A minibinder against a nuclear transport factor 2 family protein

The starting design is a helical minibinder of 94 residues that rests mainly its first and third helices on the target, a nuclear transport factor 2 family protein. Every structure and effect reported here is computed, not measured.

Target sequence: MVIRRSAGVEAVVEQFYDVMRGVGSAEELLSSDMTVAIGTDEEEWDTDHAGAVAGFFSQSQEAGSVTVQAGSPRGFSDGGFGWFQDRALVTLADGESVPVRVTGVVRFEDGRWRLVQVHVSIGLPNAELGLDLTTNPGAQRGG

Starting design: GRDRIKRIRERLYREFGGFYISRPPFRALQNAGEVEPDELLEAAQEVKRILGPEGFKRMLRFVARQLDLERIREVVKDRDEELFRILEEVIRER

Predicted structure:
């Protein structure tokens, strides 16, 4: 068993971005068995296959004002499973760009790599959250 | 800081609207055996409205094995001719 860099898995990342752009095929992207989608909003937690599929179908039909610029996606495989990560740039309708982190899992199904799970997040510096992530915060700040 | 990130997330949500969200009508279809007939009919009608008739048919073909299509067909029979025809076609193709 050897983990390998996989162009086929990396192609799924671009297929995902095409669906987000409203110009891709949800049927070609998604696992027919399981798809999970987790987005940037706390309400974007879709772990039921039919619900996730419906969301992708809806998005694929909306050629929209949102653009997505791929970073340098890296995909890997081991047997019939793969995974990827990328840092993409989403440009909103008013021209503001938002860096996002994209990770996911794929499975080889019927001659194609298919998306099983995708997670998109916005990175935020810990200091902007007001979090003290140094060691032992309860012991140090007697107050 | 946090206000800016909240506004950005809200805009992404609006601009990707419905993309990652399990909406009540989608959940009703997933749980057809636990949902009252009138609610299930309304759910099917709303999903068809969101996706359009052809998009809805494509979605049903894709998830046919995970849905109780026979119950949905029974509920829409004699109440929504277009939905009934779509369900009949997808069920026949399984």
């Amino acid at each position: 068993m050897v983990i390998r860099r996989s162009a086929g898995v990396e192609a799924v990342v671009e297929q995902f971005y095409d669906v987000m752009r409203g110009v891709g095929s949800a049927e070609e992207l998604l696992s027919s068995d399981m798809t999970v989608a987790i987005g940037t909003d706390e309400e974007e937690w879709d772990t039921d296959h039919a619900g996730a599929v419906a969301g992708f179908f809806s998005q694929s039909q909306e050629a929209g004002s949102v653009t997505v610029q791929a970073g340098s996606p890296r995909g890997f495989s081991d047997g019939g499973f793969g995974w990827f990560q990328d840092r993409a740039l989403v440009t909103l309708a008013d021209g503001e760009s938002v860096p996002v982190r994209v990770t996911g899992v794929v499975r080889f199904e019927d001659g194609r790599w298919r998306l099983v799970q995708v997670h998109v997040s916005i990175g935020l510096p810990n200091a902007e959250l007001g979090l003290d992530l140094t060691t032992n915060p309860g012991a140090q700040r007697g107050g | 800081g946090r206000d800016r990130i909240k506004r950005i997330r809200e805009r992404l949500y609006r601009e990707f609207g419905g993309f990652y969200i399990s909406r009540p009508p989608f959940r009703a279809l997933q749980n057809a055996g636990e949902v009252e007939p009138d609610e299930l009919l309304e759910a099917a009608q709303e999903v068809k409205r969101i996706l359009g008739p052809e998009g809805f048919k494509r979605m049903l073909r894709f998830v046919a094995r995970q849905l109780d299509l026979e119950r949905i067909r029974e509920v829409v029979k004699d109440r929504d001719e277009e939905l009934f025809r779509i369900l009949e076609e997808v069920i026949r193709e399984r």

On the binder's first helix, Leu12, Phe16 and Phe19 cover a largely nonpolar surface that includes target Met20, Phe56, Val90 and Ile122, while binder Arg11 pairs with target Asp94 and Glu96. Binder Leu51, on the second helix, joins Met59, Phe62 and Val63 of the third around the target helix bearing Val53 and Phe57. Each round alters the incumbent, the best design so far.

In round 1, F62S/Q66E/E88D badly hurts predicted binding. Serine removes the ring that binder Phe62 lays against target Leu30, Val53 and Phe57. Glutamate puts a charge where binder Gln66 hydrogen-bonds to the backbone of target Ser32, while binder Glu88 has no steady contact to lose. The variant cannot be placed reliably, so lost packing is only a likely cause.

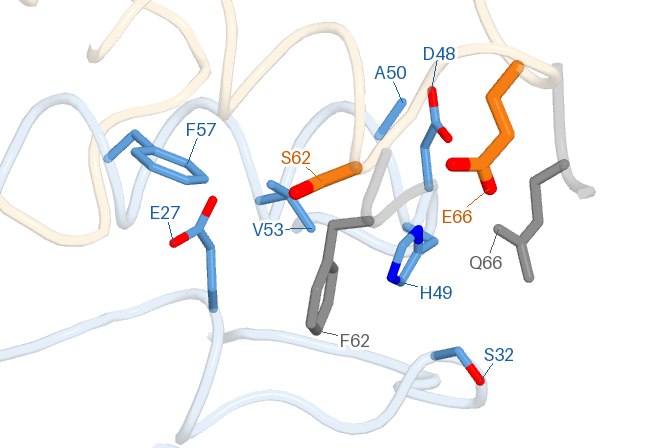
F62S and Q66E near target Ser32, His49 and Phe57, with old side chains gray, new ones orange and target residues blue. Here and below, any dashes link polar atoms that lie close in one sampled model; some don't hold up in repeat predictions, and the text doesn't count them.

Predicted affinity following E15N/Q30K/F62H, in round 2, turns out far lower. In the incumbent, binder Glu15 lies against target Val66 and Leu92, and binder Gln30 against target Ala50. Histidine keeps a ring at 62, but a more polar one, which may suit that patch poorly. No dependable arrangement emerges to test this.

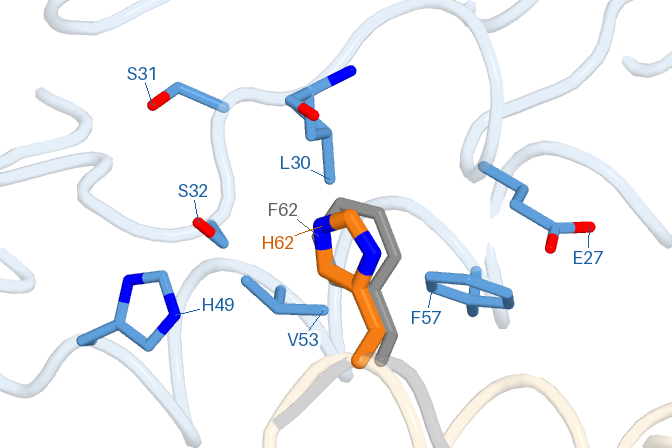
F62H beside target Leu30, Val53 and Phe57.

In round 3, R9K/V63I/Q66E appears to compromise modelled binding. Binder Arg9 only grazes the target, whereas binder Val63 rests on target Val53. Added bulk at 63 or an acid at 66 could be responsible, but the new contacts are uncertain.

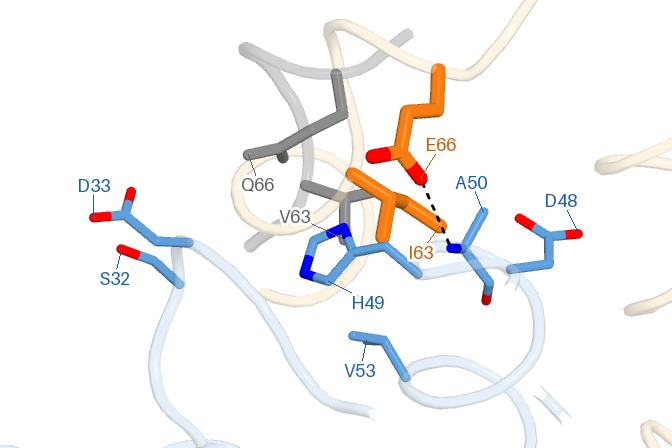
Q66E and V63I near target Ser32, His49 and Val53.

Modelling suggests that upon F19A/Q30V/F62N, in round 4, the binder loses affinity. Besides altering positions 30 and 62, this strips the ring of binder Phe19 from target Phe16, Met20 and Phe56. Losing two aromatic groups plausibly leaves too little surface to bury, though the variant has no well-defined placement.

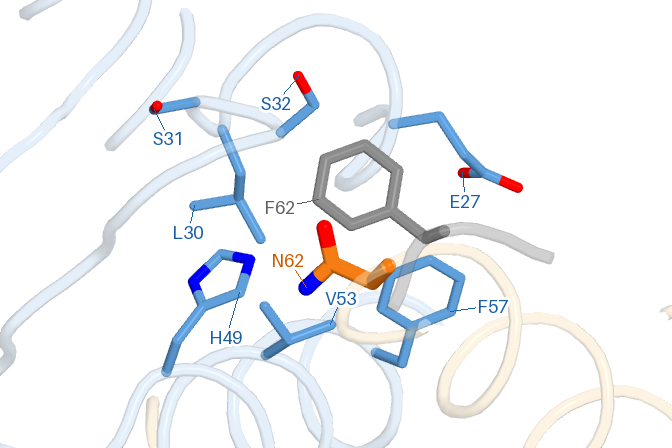
F62N overlaid on the incumbent's pose, near target Leu30, Val53 and Phe57.

Round 5 sets L12G/I21H/F62N against the incumbent, and predicted binding is far weaker. Glycine removes the side chain with which binder Leu12 meets target Thr40, Val90 and Ile122, and it tends to loosen helices. Binder Ile21, beside target Glu43 and Glu44, changes along with binder Phe62, and the unresolved complex singles out none of them.

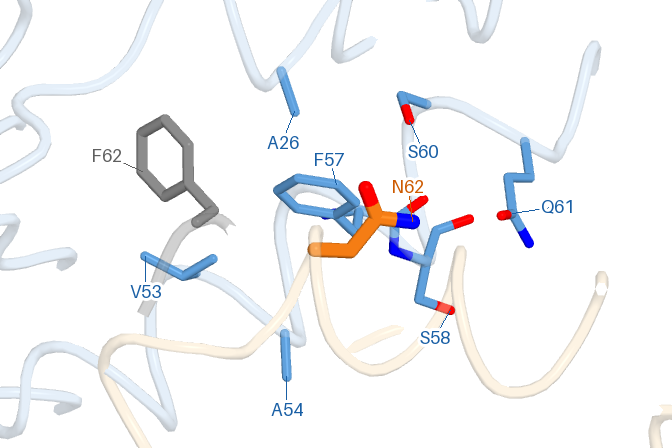
F62N superimposed on the earlier pose, with target Val53, Ala54 and Phe57.

In round 6, I50L/L51Q/F62R greatly harms computed binding. Binder Ile50 is peripheral, but binder Leu51 and Phe62 both lean on target Phe57. Polar replacements probably make poor partners for that ring, although where they settle is unclear.

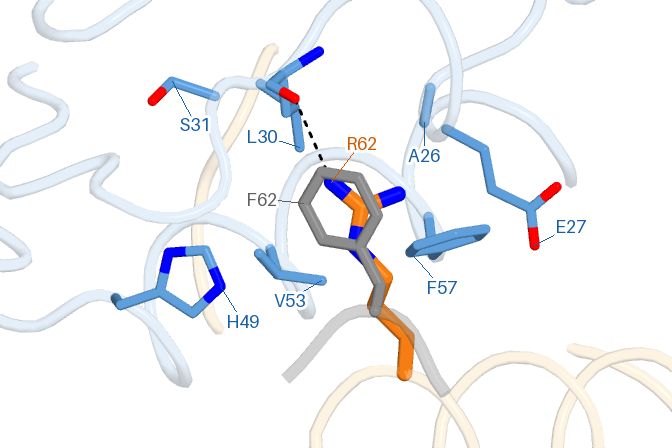
F62R near target Glu27, Val53 and Phe57.

Expected affinity after Y20E/S22T/L51F, in round 7, is about unchanged. Binder Glu20 gives up the tyrosine's contacts with target Ala37, Gly39 and Glu44, and binder Thr22 only brushes the surface. Binder Phe51 adds target Ala54, while the backbone of binder Gly18 gains hydrogen bonds to target Ser58 and Gln59. Gains may offset losses, and the incumbent stays.

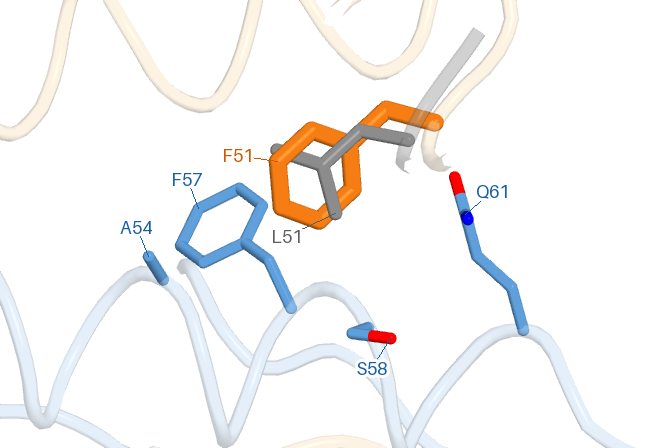
L51F against target Ala54, Phe57 and Ser58.

In round 8, E15S/F16Y/R58Y appears to compromise predicted binding severely. Binder Phe16 sits among target Met20, Val66 and Val90, where an added hydroxyl may find no partner. Replacing binder Arg58 also removes the charge that pairs with target Glu27. Without a trustworthy structure, both explanations remain inferences.

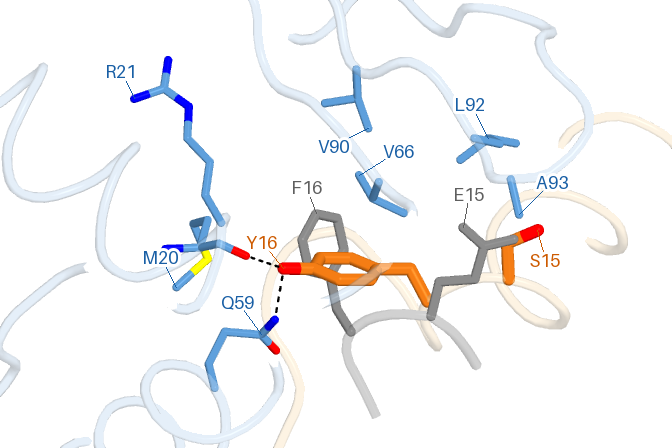
F16Y and E15S near target Met20, Val66, Val90 and Leu92.

Modelling suggests that with I5P/E15S/G55A, in round 9, the binder roughly retains its affinity. Binder Pro5 keeps contact with target Leu124 and adds Leu129, and binder position 55 remains marginal. Binder Ser15 largely withdraws from target Val66 and Leu92, so the glutamate's packing seems dispensable. The substitutions are not kept.

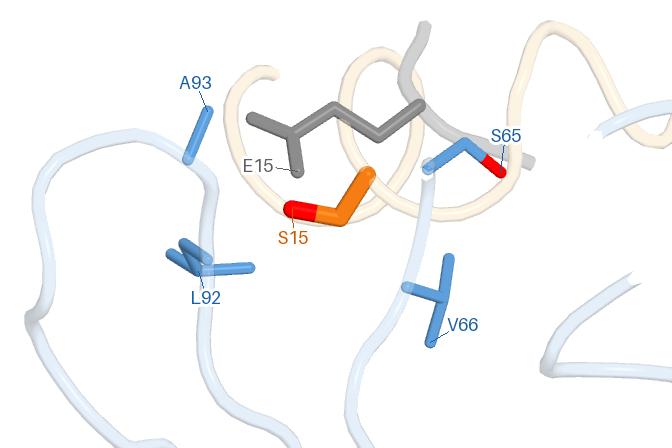
E15S beside target Val66 and Leu92.

Against the incumbent, round 10's R9Q/R11V/L67S is predicted to bind far more weakly. Binder Arg9 and Leu67 make only glancing contacts, but valine cannot reproduce the salt bridges from binder Arg11 to target Asp94 and Glu96. That loss is a reasonable suspect, though the variant's position is undetermined.

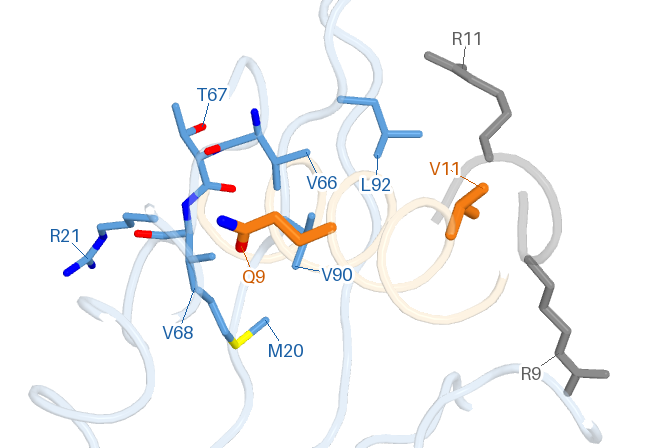
R11V and R9Q overlaid on the incumbent's pose, with target Val66, Val90 and Leu92.

In round 11, Y13R/E15A/F62M helps predicted binding and becomes the incumbent. Binder Arg13 forms a salt bridge with target Asp41, which the tyrosine merely lies against, and binder Ala15 makes little contact. Binder Met62 still covers target Leu30, Val53 and Phe57, and its backbone hydrogen-bonds to target His49. Better charge pairing with preserved nonpolar packing may explain the gain, but no substitution is tested alone.

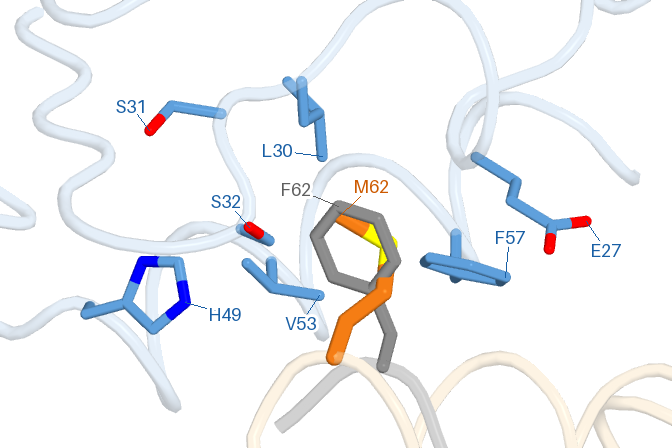
F62M among target Leu30, His49, Val53 and Phe57.

Computed affinity following R11Y/Y20L/R23N, in round 12, turns out lower. Binder Tyr11 still reaches target Leu92 but loses the salt bridge to Glu96. Binder Leu20 leaves the target's Ala37 to Gly39 stretch, and binder Asn23 drops the arginine's bonds to target Ser58 and Glu62. Any of these losses could contribute.

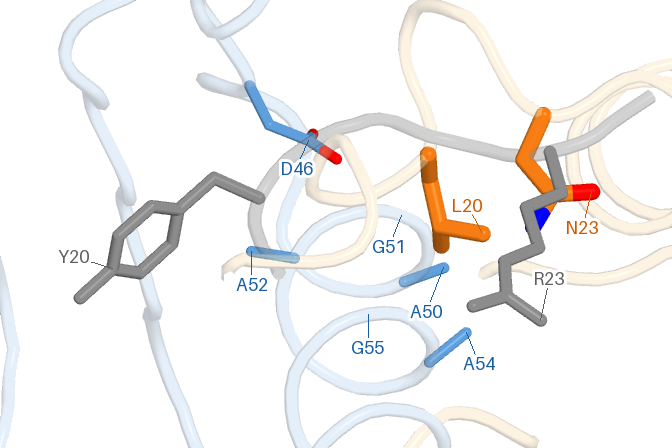
Y20L and R23N near target Asp46, Ala50 and Ala54, with the old binder laid onto the new pose.

In round 13, I8L/R13F/Y20F appears neutral for predicted binding and is not adopted. Binder Leu8 remains a light contact, and binder Phe13 forfeits the salt bridge to target Asp41. Binder Phe20 keeps the tyrosine's neighbours and adds target Val120, which perhaps compensates.

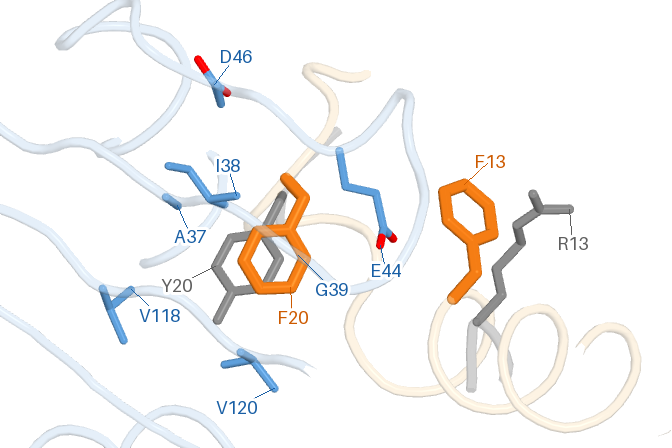
Y20F and R13F with target Ala37, Gly39, Glu44 and Val120.

Modelling suggests that upon L12E/M62L/R65T, in round 14, the binder loses affinity. Binder Glu12 hydrogen-bonds to target Thr40 but loses Ile122, bringing charge to a largely nonpolar site. Binder Leu62 holds target Val53 and Phe57 but lets go of Glu27 and Leu30. Binder Thr65 lacks the arginine's links to target Ser32 and Asp33, so the cost may be shared.

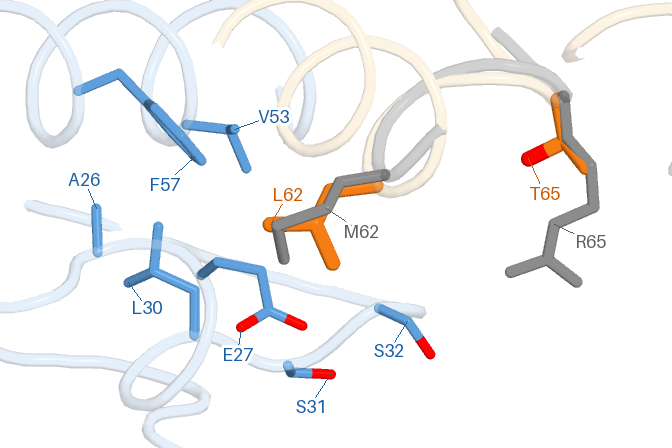
M62L and R65T near target Leu30, Ser32, Val53 and Phe57.

Round 15 compares S22D/L51F/R58V with the incumbent, and predicted binding is about equivalent. Binder Asp22 finds no steady partner, and binder Phe51 spreads onto target Ala54 and Ser58. Binder Val58 still touches target Glu27 and Phe57 without the salt bridge, which may be dispensable or offset by the added packing. The incumbent stands.

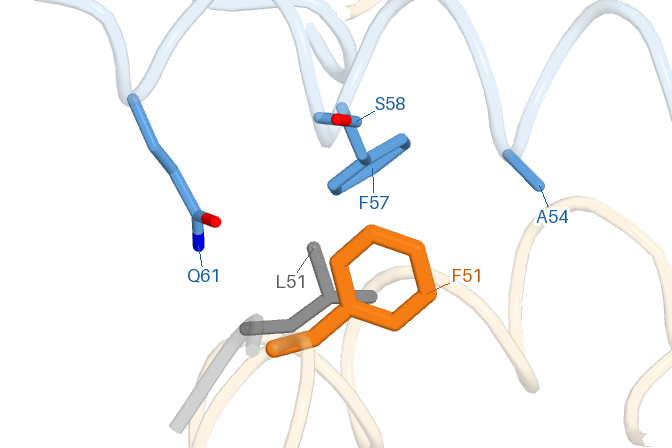
L51F beside target Ala54, Phe57 and Ser58.

In round 16, R9Q/R11K/R23V greatly helps predicted binding and is carried forward. Binder Gln9 hydrogen-bonds to the backbone of target Thr40 and lies against Asp41, which the arginine only skims. Binder Lys11 pairs with target Asp94 as well as Glu96. Binder Val23 surrenders the arginine's contacts, but nearby binder Gly18 and Phe19 gain backbone hydrogen bonds to target Gln59, and binder Ser22 bonds to the backbone of target Ala54. The first helix may thus seat better, with credit belonging to the set as a whole.

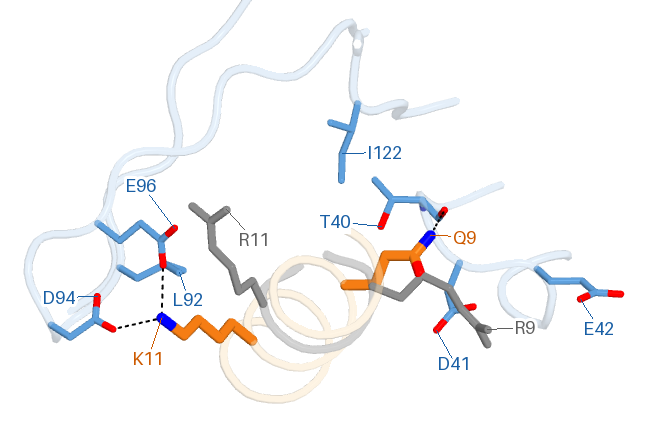
R11K and R9Q near target Thr40, Asp41, Asp94 and Glu96.

This last variant is the best overall, carries R9Q/R11K/Y13R/E15A/R23V/F62M, and is predicted to bind far better than the start, with a confidently modelled interface.

Final design: GRDRIKRIQEKLRRAFGGFYISVPPFRALQNAGEVEPDELLEAAQEVKRILGPEGFKRMLRMVARQLDLERIREVVKDRDEELFRILEEVIRER

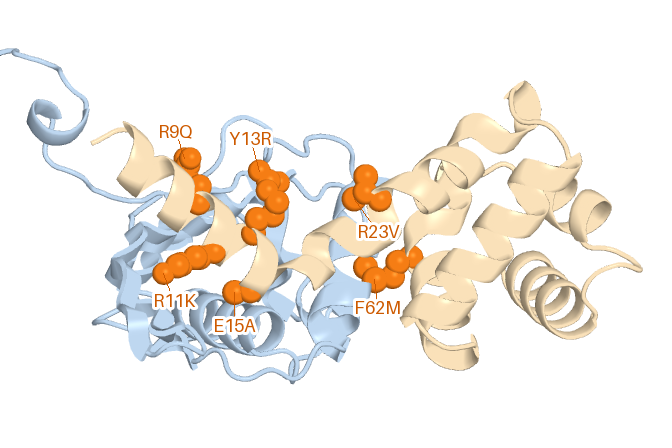
The final complex, with the target pale blue, the binder pale orange and side chains that differ from the start as orange spheres.

The predictions favor a binder that covers two nonpolar regions of this target. Binder Leu12, Phe16 and Phe19 serve the surface around target Met20, Val90 and Ile122. Binder Met59, Met62 and Val63, with leucine or phenylalanine at 51, serve the one around target Val53 and Phe57. At the edges, the predictions favor positive side chains at binder 11 and 13, facing target Asp94, Glu96 and Asp41, and hydrogen bonds to the target backbone from binder Gln9, Gly18 and Ser22. Binder position 15 can be small, and 23 needs no lasting contact.

The predictions disfavor polar or charged residues at binder 62, glycine or glutamate at 12, and loss of the positive charge at 11. Tyrosine at 16, alanine at 19 and glutamate at 66 also appear only in designs predicted to bind more weakly. Each of these warnings rests on substitutions made in combination.